A minibinder for an NADP-dependent oxidoreductase domain-containing protein

Target sequence, possibly a single domain of the protein: MEHRNLGGLLNVSVIGLGCLPMVGYYGGKYEKKDMIALIRHAYEKGVTFFDTAEVYGPYTSEEWVGEALAPFRDKVRIGTKFGFGVEEKQPTALNSRPDHIRRAVEGSLRRLRTDHIDLLYQHRVDPNVPMEEVAGTVKDLMQEGKVLHWGLSEASARSIRRAHAVCPLSAVQSEYAIWWREPETKIFPTLEELGIGFVPIARWDVRSLRV

Starting minibinder, 94 residues: SIFEDVKDILRFMFELGIKRPSLQVMFIPPSEIRKIRKIFNELLEKLQRGEITEEEVEEITKELVKKYEKEGKHVEAIMVTVNYFDILYKVYSQ

Structure prediction before any mutation:
Amino acid sequence: MEHRNLGGLLNVSVIGLGCLPMVGYYGGKYEKKDMIALIRHAYEKGVTFFDTAEVYGPYTSEEWVGEALAPFRDKVRIGTKFGFGVEEKQPTALNSRPDHIRRAVEGSLRRLRTDHIDLLYQHRVDPNVPMEEVAGTVKDLMQEGKVLHWGLSEASARSIRRAHAVCPLSAVQSEYAIWWREPETKIFPTLEELGIGFVPIARWDVRSLRV
Amino acid sequence: SIFEDVKDILRFMFELGIKRPSLQVMFIPPSEIRKIRKIFNELLEKLQRGEITEEEVEEITKELVKKYEKEGKHVEAIMVTVNYFDILYKVYSQ
């Protein structure tokens, strides 16, 4: 499988595994052993980028990804996300205050069994926290070696520019499908100008394989 | 080809019981992405009107993937592949 440098990311496969479905978000209940086998099978097929989040489960996706990848951590890249509170094992309101970002990142590092995150997303822009403060906090975490690259999920072009000016972004993740073309108007021109990678959020039904 | 690699990974997920897998593509948007989306929007409309078949859409997809791979346009080949599976998802989710 081909690899590339996208927005400063090194040695990522062009295909990454999204780790939300394994925790039963779309229905279904999956055993840990089977999902670890899936993650490792994707690696055996040349996938070297694995995308998770604190809120997936919550926590469970990061824990399974961390266990699955631990034996070959140095050969893969891990993406995760902060920006939701978690209380009583449920997501709560958006929270990207600097102290919360630090706590979220420390929790993710522990669950992922690693001393660094290759790609850290703000999951959703928090309207109560200036983007410059978020970017500044991530910049500090990058200087500490805890985060190598960062990105935004579902962010406007304005938010992208504000964040990038403080701490250069490597990636933007956004919904993009044949029926939803919004990123093509403002987001893509901005990403092309700034050299930022794009990661589409798409979910497919496996019945598509039968055609 | 990337088309067959994606199909194989999706099949493995199906065998484990995952009905809505998530695969991601990392790219810097190339100038041809809008053209690719336009092509596949038109294919979806024709398919929904019964003017072409799913088999014809698959063949068009494979030809475009081969063309882009030969030209060294690997992101475009991946985006063609992704748009094909988006069409199938749209059709089967209705």

The site is broad. A binder strand and its flanking loops make backbone hydrogen bonds to the target segments Val14 to Gly18 and Phe198 to Val206. The binder's first helix lies against target Leu38 and His41, its second against Tyr176 and Phe188, and its fourth against Val14, Ile178 and Trp204. All structures and binding effects described here are computed, not measured. Each step makes one edit to the parent sequence, meaning the best design so far.

The first step, R20F, replaces a strand arginine that rests against target Tyr26. Predicted binding is about the same, and the parent sequence stays. Phe20 keeps that contact and adds target Asp205, but binder Leu23 and Val82 lose some packing, which may offset the gain.

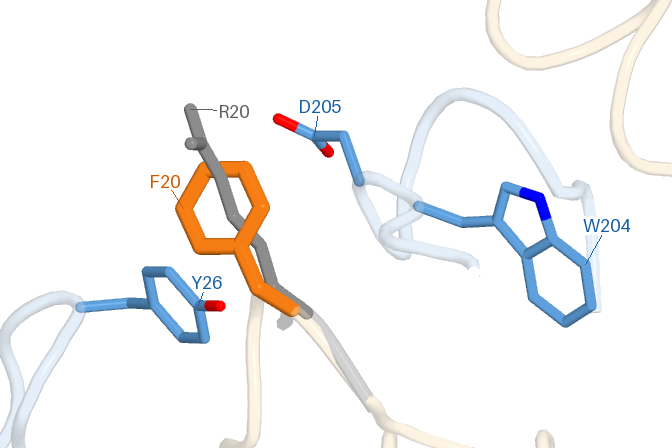
R20F beside target Tyr26, Trp204 and Asp205, with the old side chain in gray, the new one in orange and target residues in blue. In every panel, a dashed line is a polar contact in that particular model; the text follows the consensus of the predictions, so the two can differ.

M26I changes a loop methionine that touches target Leu6 and Val199 and pairs its backbone with Val14. The variant comes out level in the prediction and is set aside. Ile26 retains these contacts and reaches target Val12 and Phe49, suggesting that this hydrophobic patch accepts either side chain.

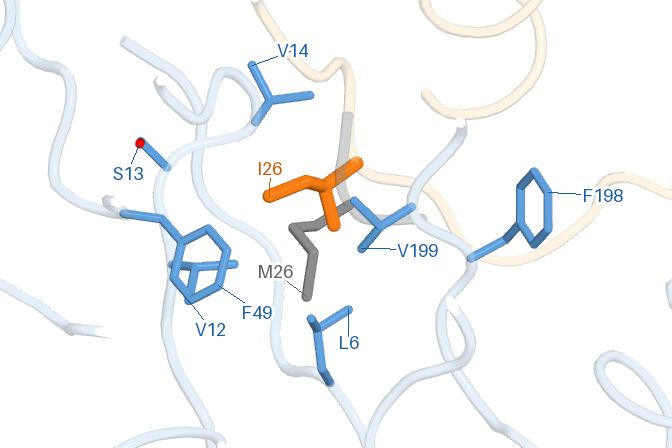
M26I with target Leu6, Val12, Val14, Phe49 and Val199.

In the fourth helix, F85I replaces a phenylalanine lying against target Trp204. It performs much like the parent sequence in silico, so Phe85 remains. Ile85 meets both Trp204 and Leu209 of the target, so an aromatic ring seems optional here.

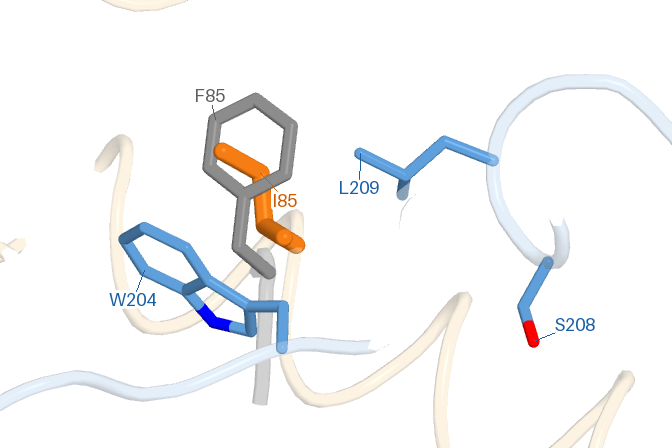
F85I with target Trp204, Ser208 and Leu209.

P30V alters a proline in the second helix that only grazes target Glu192. The prediction hardly moves, and the edit is dropped. Valine makes equally marginal contact, which probably explains the indifference.

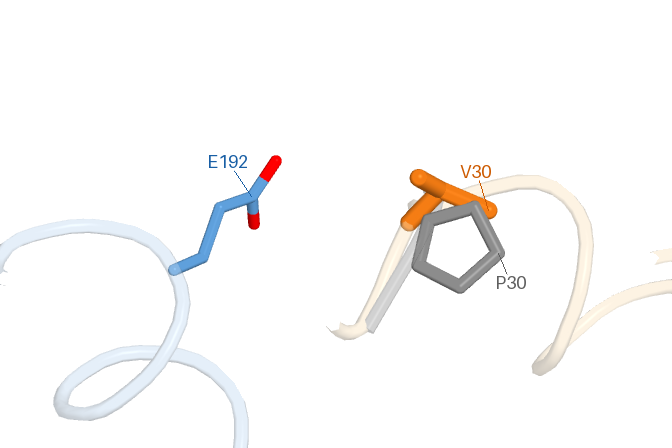
P30V next to target Glu192.

L16S puts a small polar residue in the first helix, where leucine contacts target Asp34, Met35 and Leu38. The result is a comparable predicted binder, and the parent sequence stands. Ser16 only brushes the target, but new contacts elsewhere, including a backbone hydrogen bond from binder Val25 to target Pro200, may compensate.

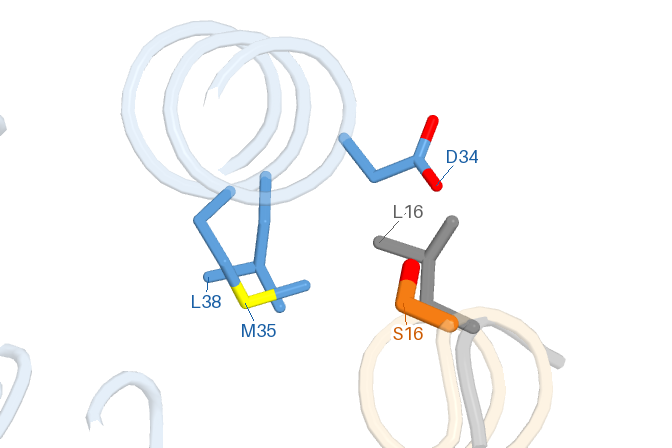
L16S with target Asp34, Met35 and Leu38.

P21A replaces the binder's strand proline, which touches target Val206 and shares a backbone hydrogen bond with Trp204. This variant is predicted to bind far better and becomes the parent sequence. Ala21 keeps the hydrogen bond and gives up the Val206 contact. Nearby, binder Lys19 now touches target Gly27 and takes over from binder Gly17 in hydrogen bonding to target Tyr30. Proline restricts the backbone and lacks an amide hydrogen, so removing it plausibly lets the strand and preceding loop settle more comfortably.

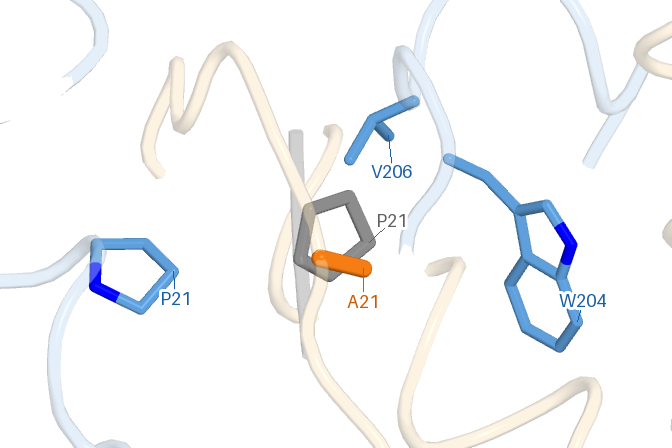
Binder edit P21A with the target's Pro21, Trp204 and Val206.

I33A shortens an isoleucine in the second helix that sits against target Tyr176, Phe188 and Phe198. It comes out far ahead in the prediction and is carried forward with P21A. Ala33 still touches Tyr176 and Phe188. Along the same helix, binder Arg34 trades a salt bridge with target Glu192 for a hydrogen bond to the Glu184 backbone, and binder Leu44 meets target Ile178. A small, helix-favoring residue may let the helix seat better against this aromatic surface.

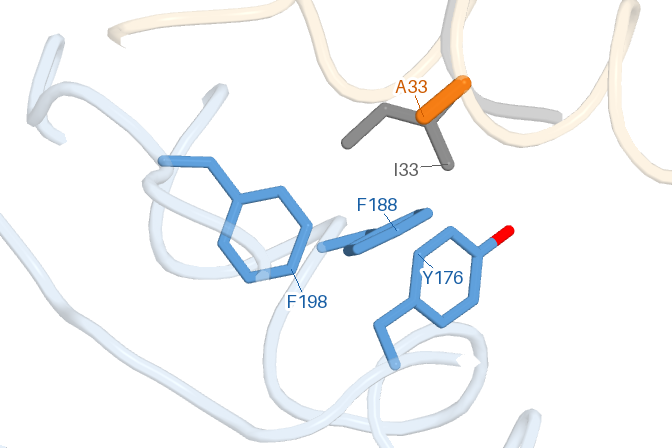
I33A with target Tyr176, Phe188 and Phe198.

I28Y enlarges a loop residue that, in the current parent sequence, contacts target Phe198 and Pro200 and pairs its backbone with Phe198. The variant underperforms in silico and is discarded. Tyr28 lies against a different patch, including target Arg4 to Gly8, and hydrogen bonds to the backbone of target Gly195. The ring probably does not fit the original position, and its new contacts appear not to repay the lost backbone pairing.

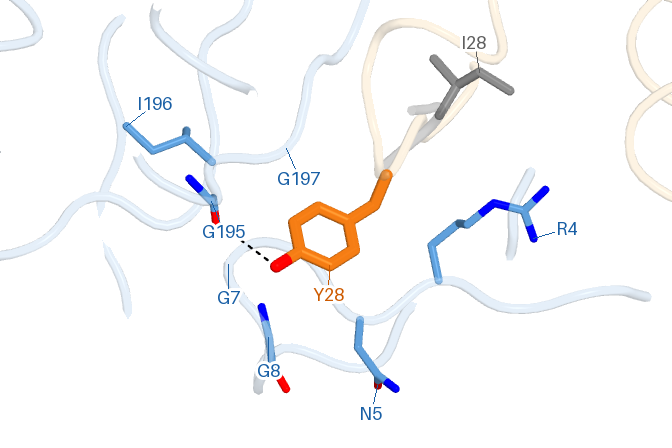
I28Y with target Arg4, Asn5, Gly7, Gly8 and Gly195 to Gly197.

Q24L swaps out a strand glutamine that hydrogen bonds to target Asp51, touches Val199 and pairs its backbone with Gly16. Predicted binding is essentially unchanged, so Gln24 stays. Leucine preserves the backbone pairing and adds packing with target Gln173 and Ile201, perhaps balancing the lost polar bond.

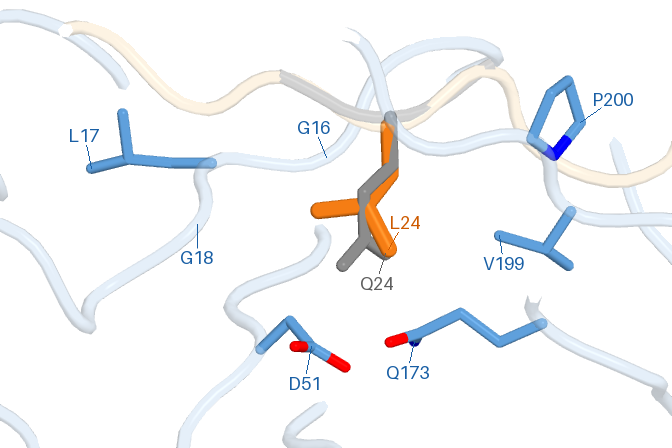
Q24L with target Gly16, Asp51, Gln173 and Val199.

Q24M puts methionine in place of the same glutamine, with its contacts to target Gly16, Asp51 and Val199. It ties with the parent sequence in the prediction and is not kept. Met24 holds the backbone pairing and reaches target Gly18 and Ile201. Together, the two variants suggest that nonpolar packing can stand in for the Asp51 hydrogen bond.

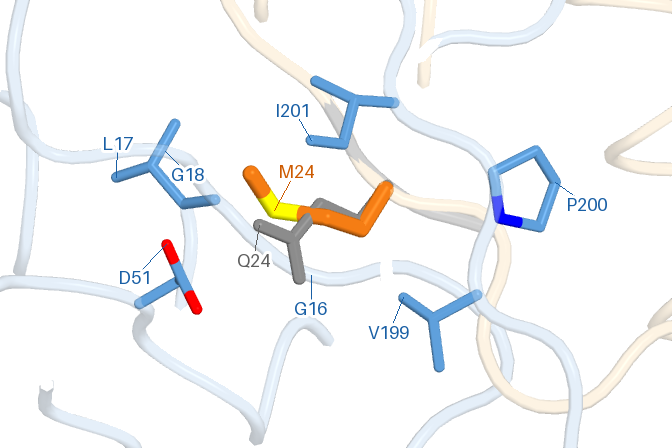
Q24M with target Gly16, Gly18, Asp51, Val199 and Ile201.

E76D shortens a glutamate in the fourth helix that has no consistent contact with the target. The variant is predicted to bind about as well, leaving the parent sequence in place. Asp76 has the same charge and likewise finds no lasting partner, which fits a neutral result.

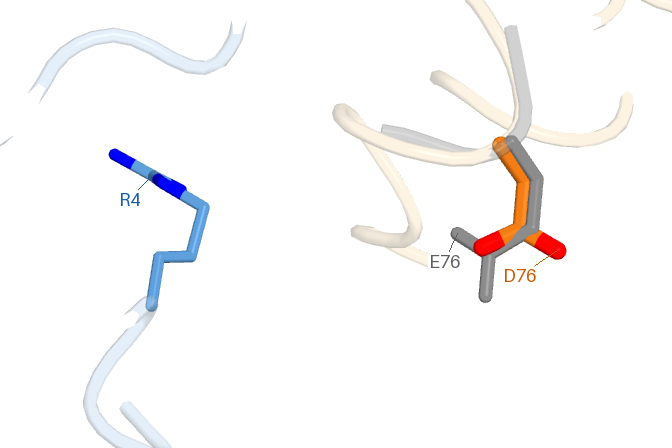
E76D shown with target Arg4.

Y92N replaces a tyrosine near the binder's C-terminus that lies against target Ser208 and Arg210 and hydrogen bonds to the latter. In silico there is little difference, and Tyr92 is retained. Asn92 still bonds to Arg210 and adds a hydrogen bond to the Ser208 backbone, which may make up for its reduced packing.

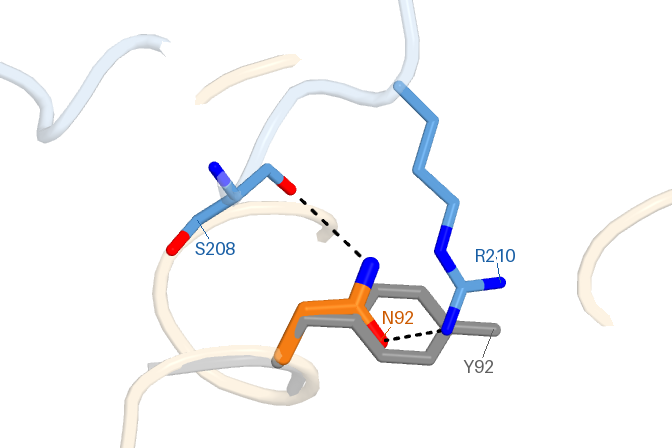
Y92N with target Ser208 and Arg210.

A33P changes the binder alanine that touches target Tyr176 and Phe188. The result is a far poorer predicted binder, so Ala33 stays. Pro33 scarcely reaches either ring, and binder Arg20 and Leu23 lose their packing against target Trp204. Proline probably distorts the second helix and shifts the wider interface, implying that backbone geometry matters here as well as size.

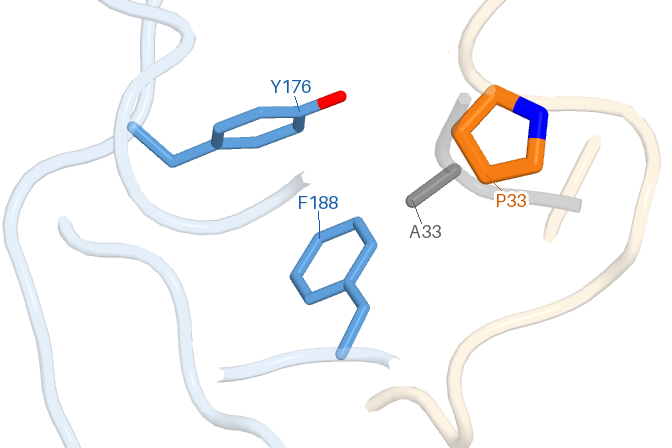
A33P with target Tyr176 and Phe188.

I78A trims an isoleucine in the fourth helix that rests on target Val14 and Ile15. It outperforms the parent sequence in silico and is carried forward. Ala78 touches both residues, while binder Ile2 gains contact with target Met1 and Ile15, and binder Val6 with Ile15. The smaller side chain may make room for the first helix, although some of these contacts also appear with A33P and so cannot be the whole explanation.

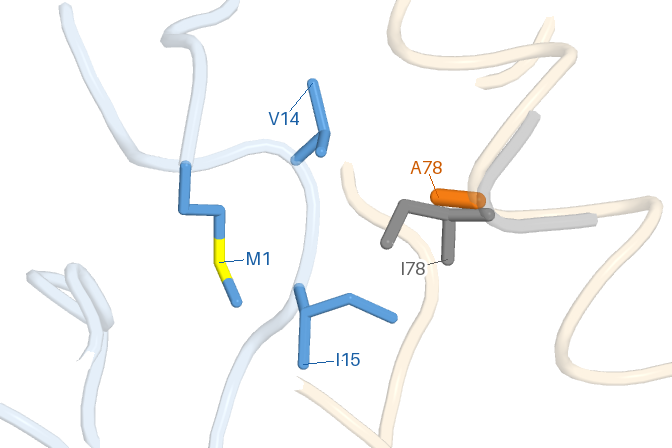
I78A with target Met1, Val14 and Ile15.

V82L lengthens a valine in the fourth helix that contacts target Trp204. The two versions come out about even in the prediction, and Val82 stays. Leu82 keeps Trp204 and adds target Ala202, so there seems to be room for the extra bulk but little reward for it.

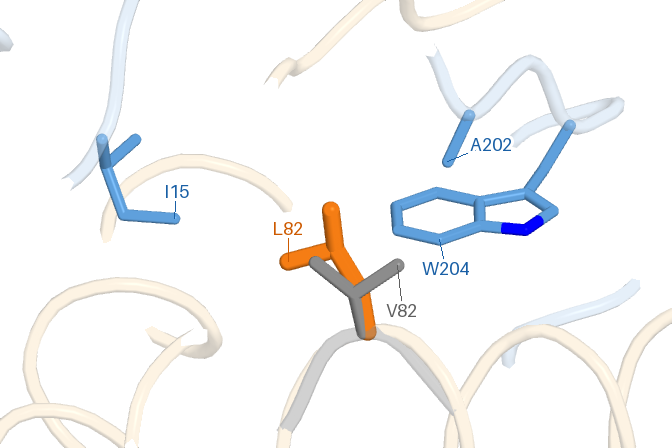
V82L with target Ile15, Ala202 and Trp204.

The best design overall carries P21A + I33A + I78A. It is predicted to bind far better than the starting minibinder, and its interface is modelled with confidence.

Final sequence: SIFEDVKDILRFMFELGIKRASLQVMFIPPSEARKIRKIFNELLEKLQRGEITEEEVEEITKELVKKYEKEGKHVEAAMVTVNYFDILYKVYSQ

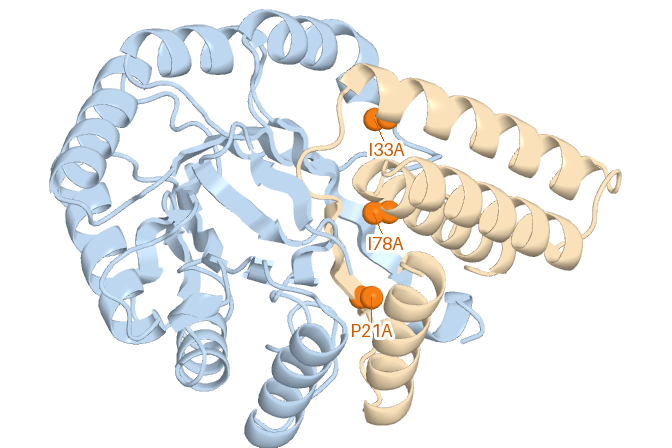
The final complex, with the target in pale blue, the binder in pale orange and the side chains changed by P21A + I33A + I78A as orange spheres.

Against this target, the predictions favor a binder built around backbone pairing. Binder residues 19 to 28 supply it, bonding to target Val14, Gly16 and Gly18 on one side and to the Phe198 to Val206 segment on the other. Hydrophobic helix faces surround this core: binder Ile2 and Val6 cover target Ile15, binder Phe12 and Met13 cover target Leu38, and binder Leu10, Val82, Phe85 and Tyr89 gather around target Trp204. Binder Arg34, Arg37 and Asp86 add hydrogen bonds to the target backbone between Tyr176 and Glu184, though no step tests them directly.

The preferred binder side chains are alanine at 21 in the strand, alanine at 33 and 78 where helices meet the target, and isoleucine over tyrosine at 28. Position 24 accepts glutamine, leucine or methionine, while 26, 82 and 85 tolerate the hydrophobic swaps tried, and extra contacts alone bring no clear predicted gain. The predictions disfavor proline at 21 or 33, the bulk of isoleucine at 33 or 78, and a large ring at 28 that costs the backbone pairing with target Phe198.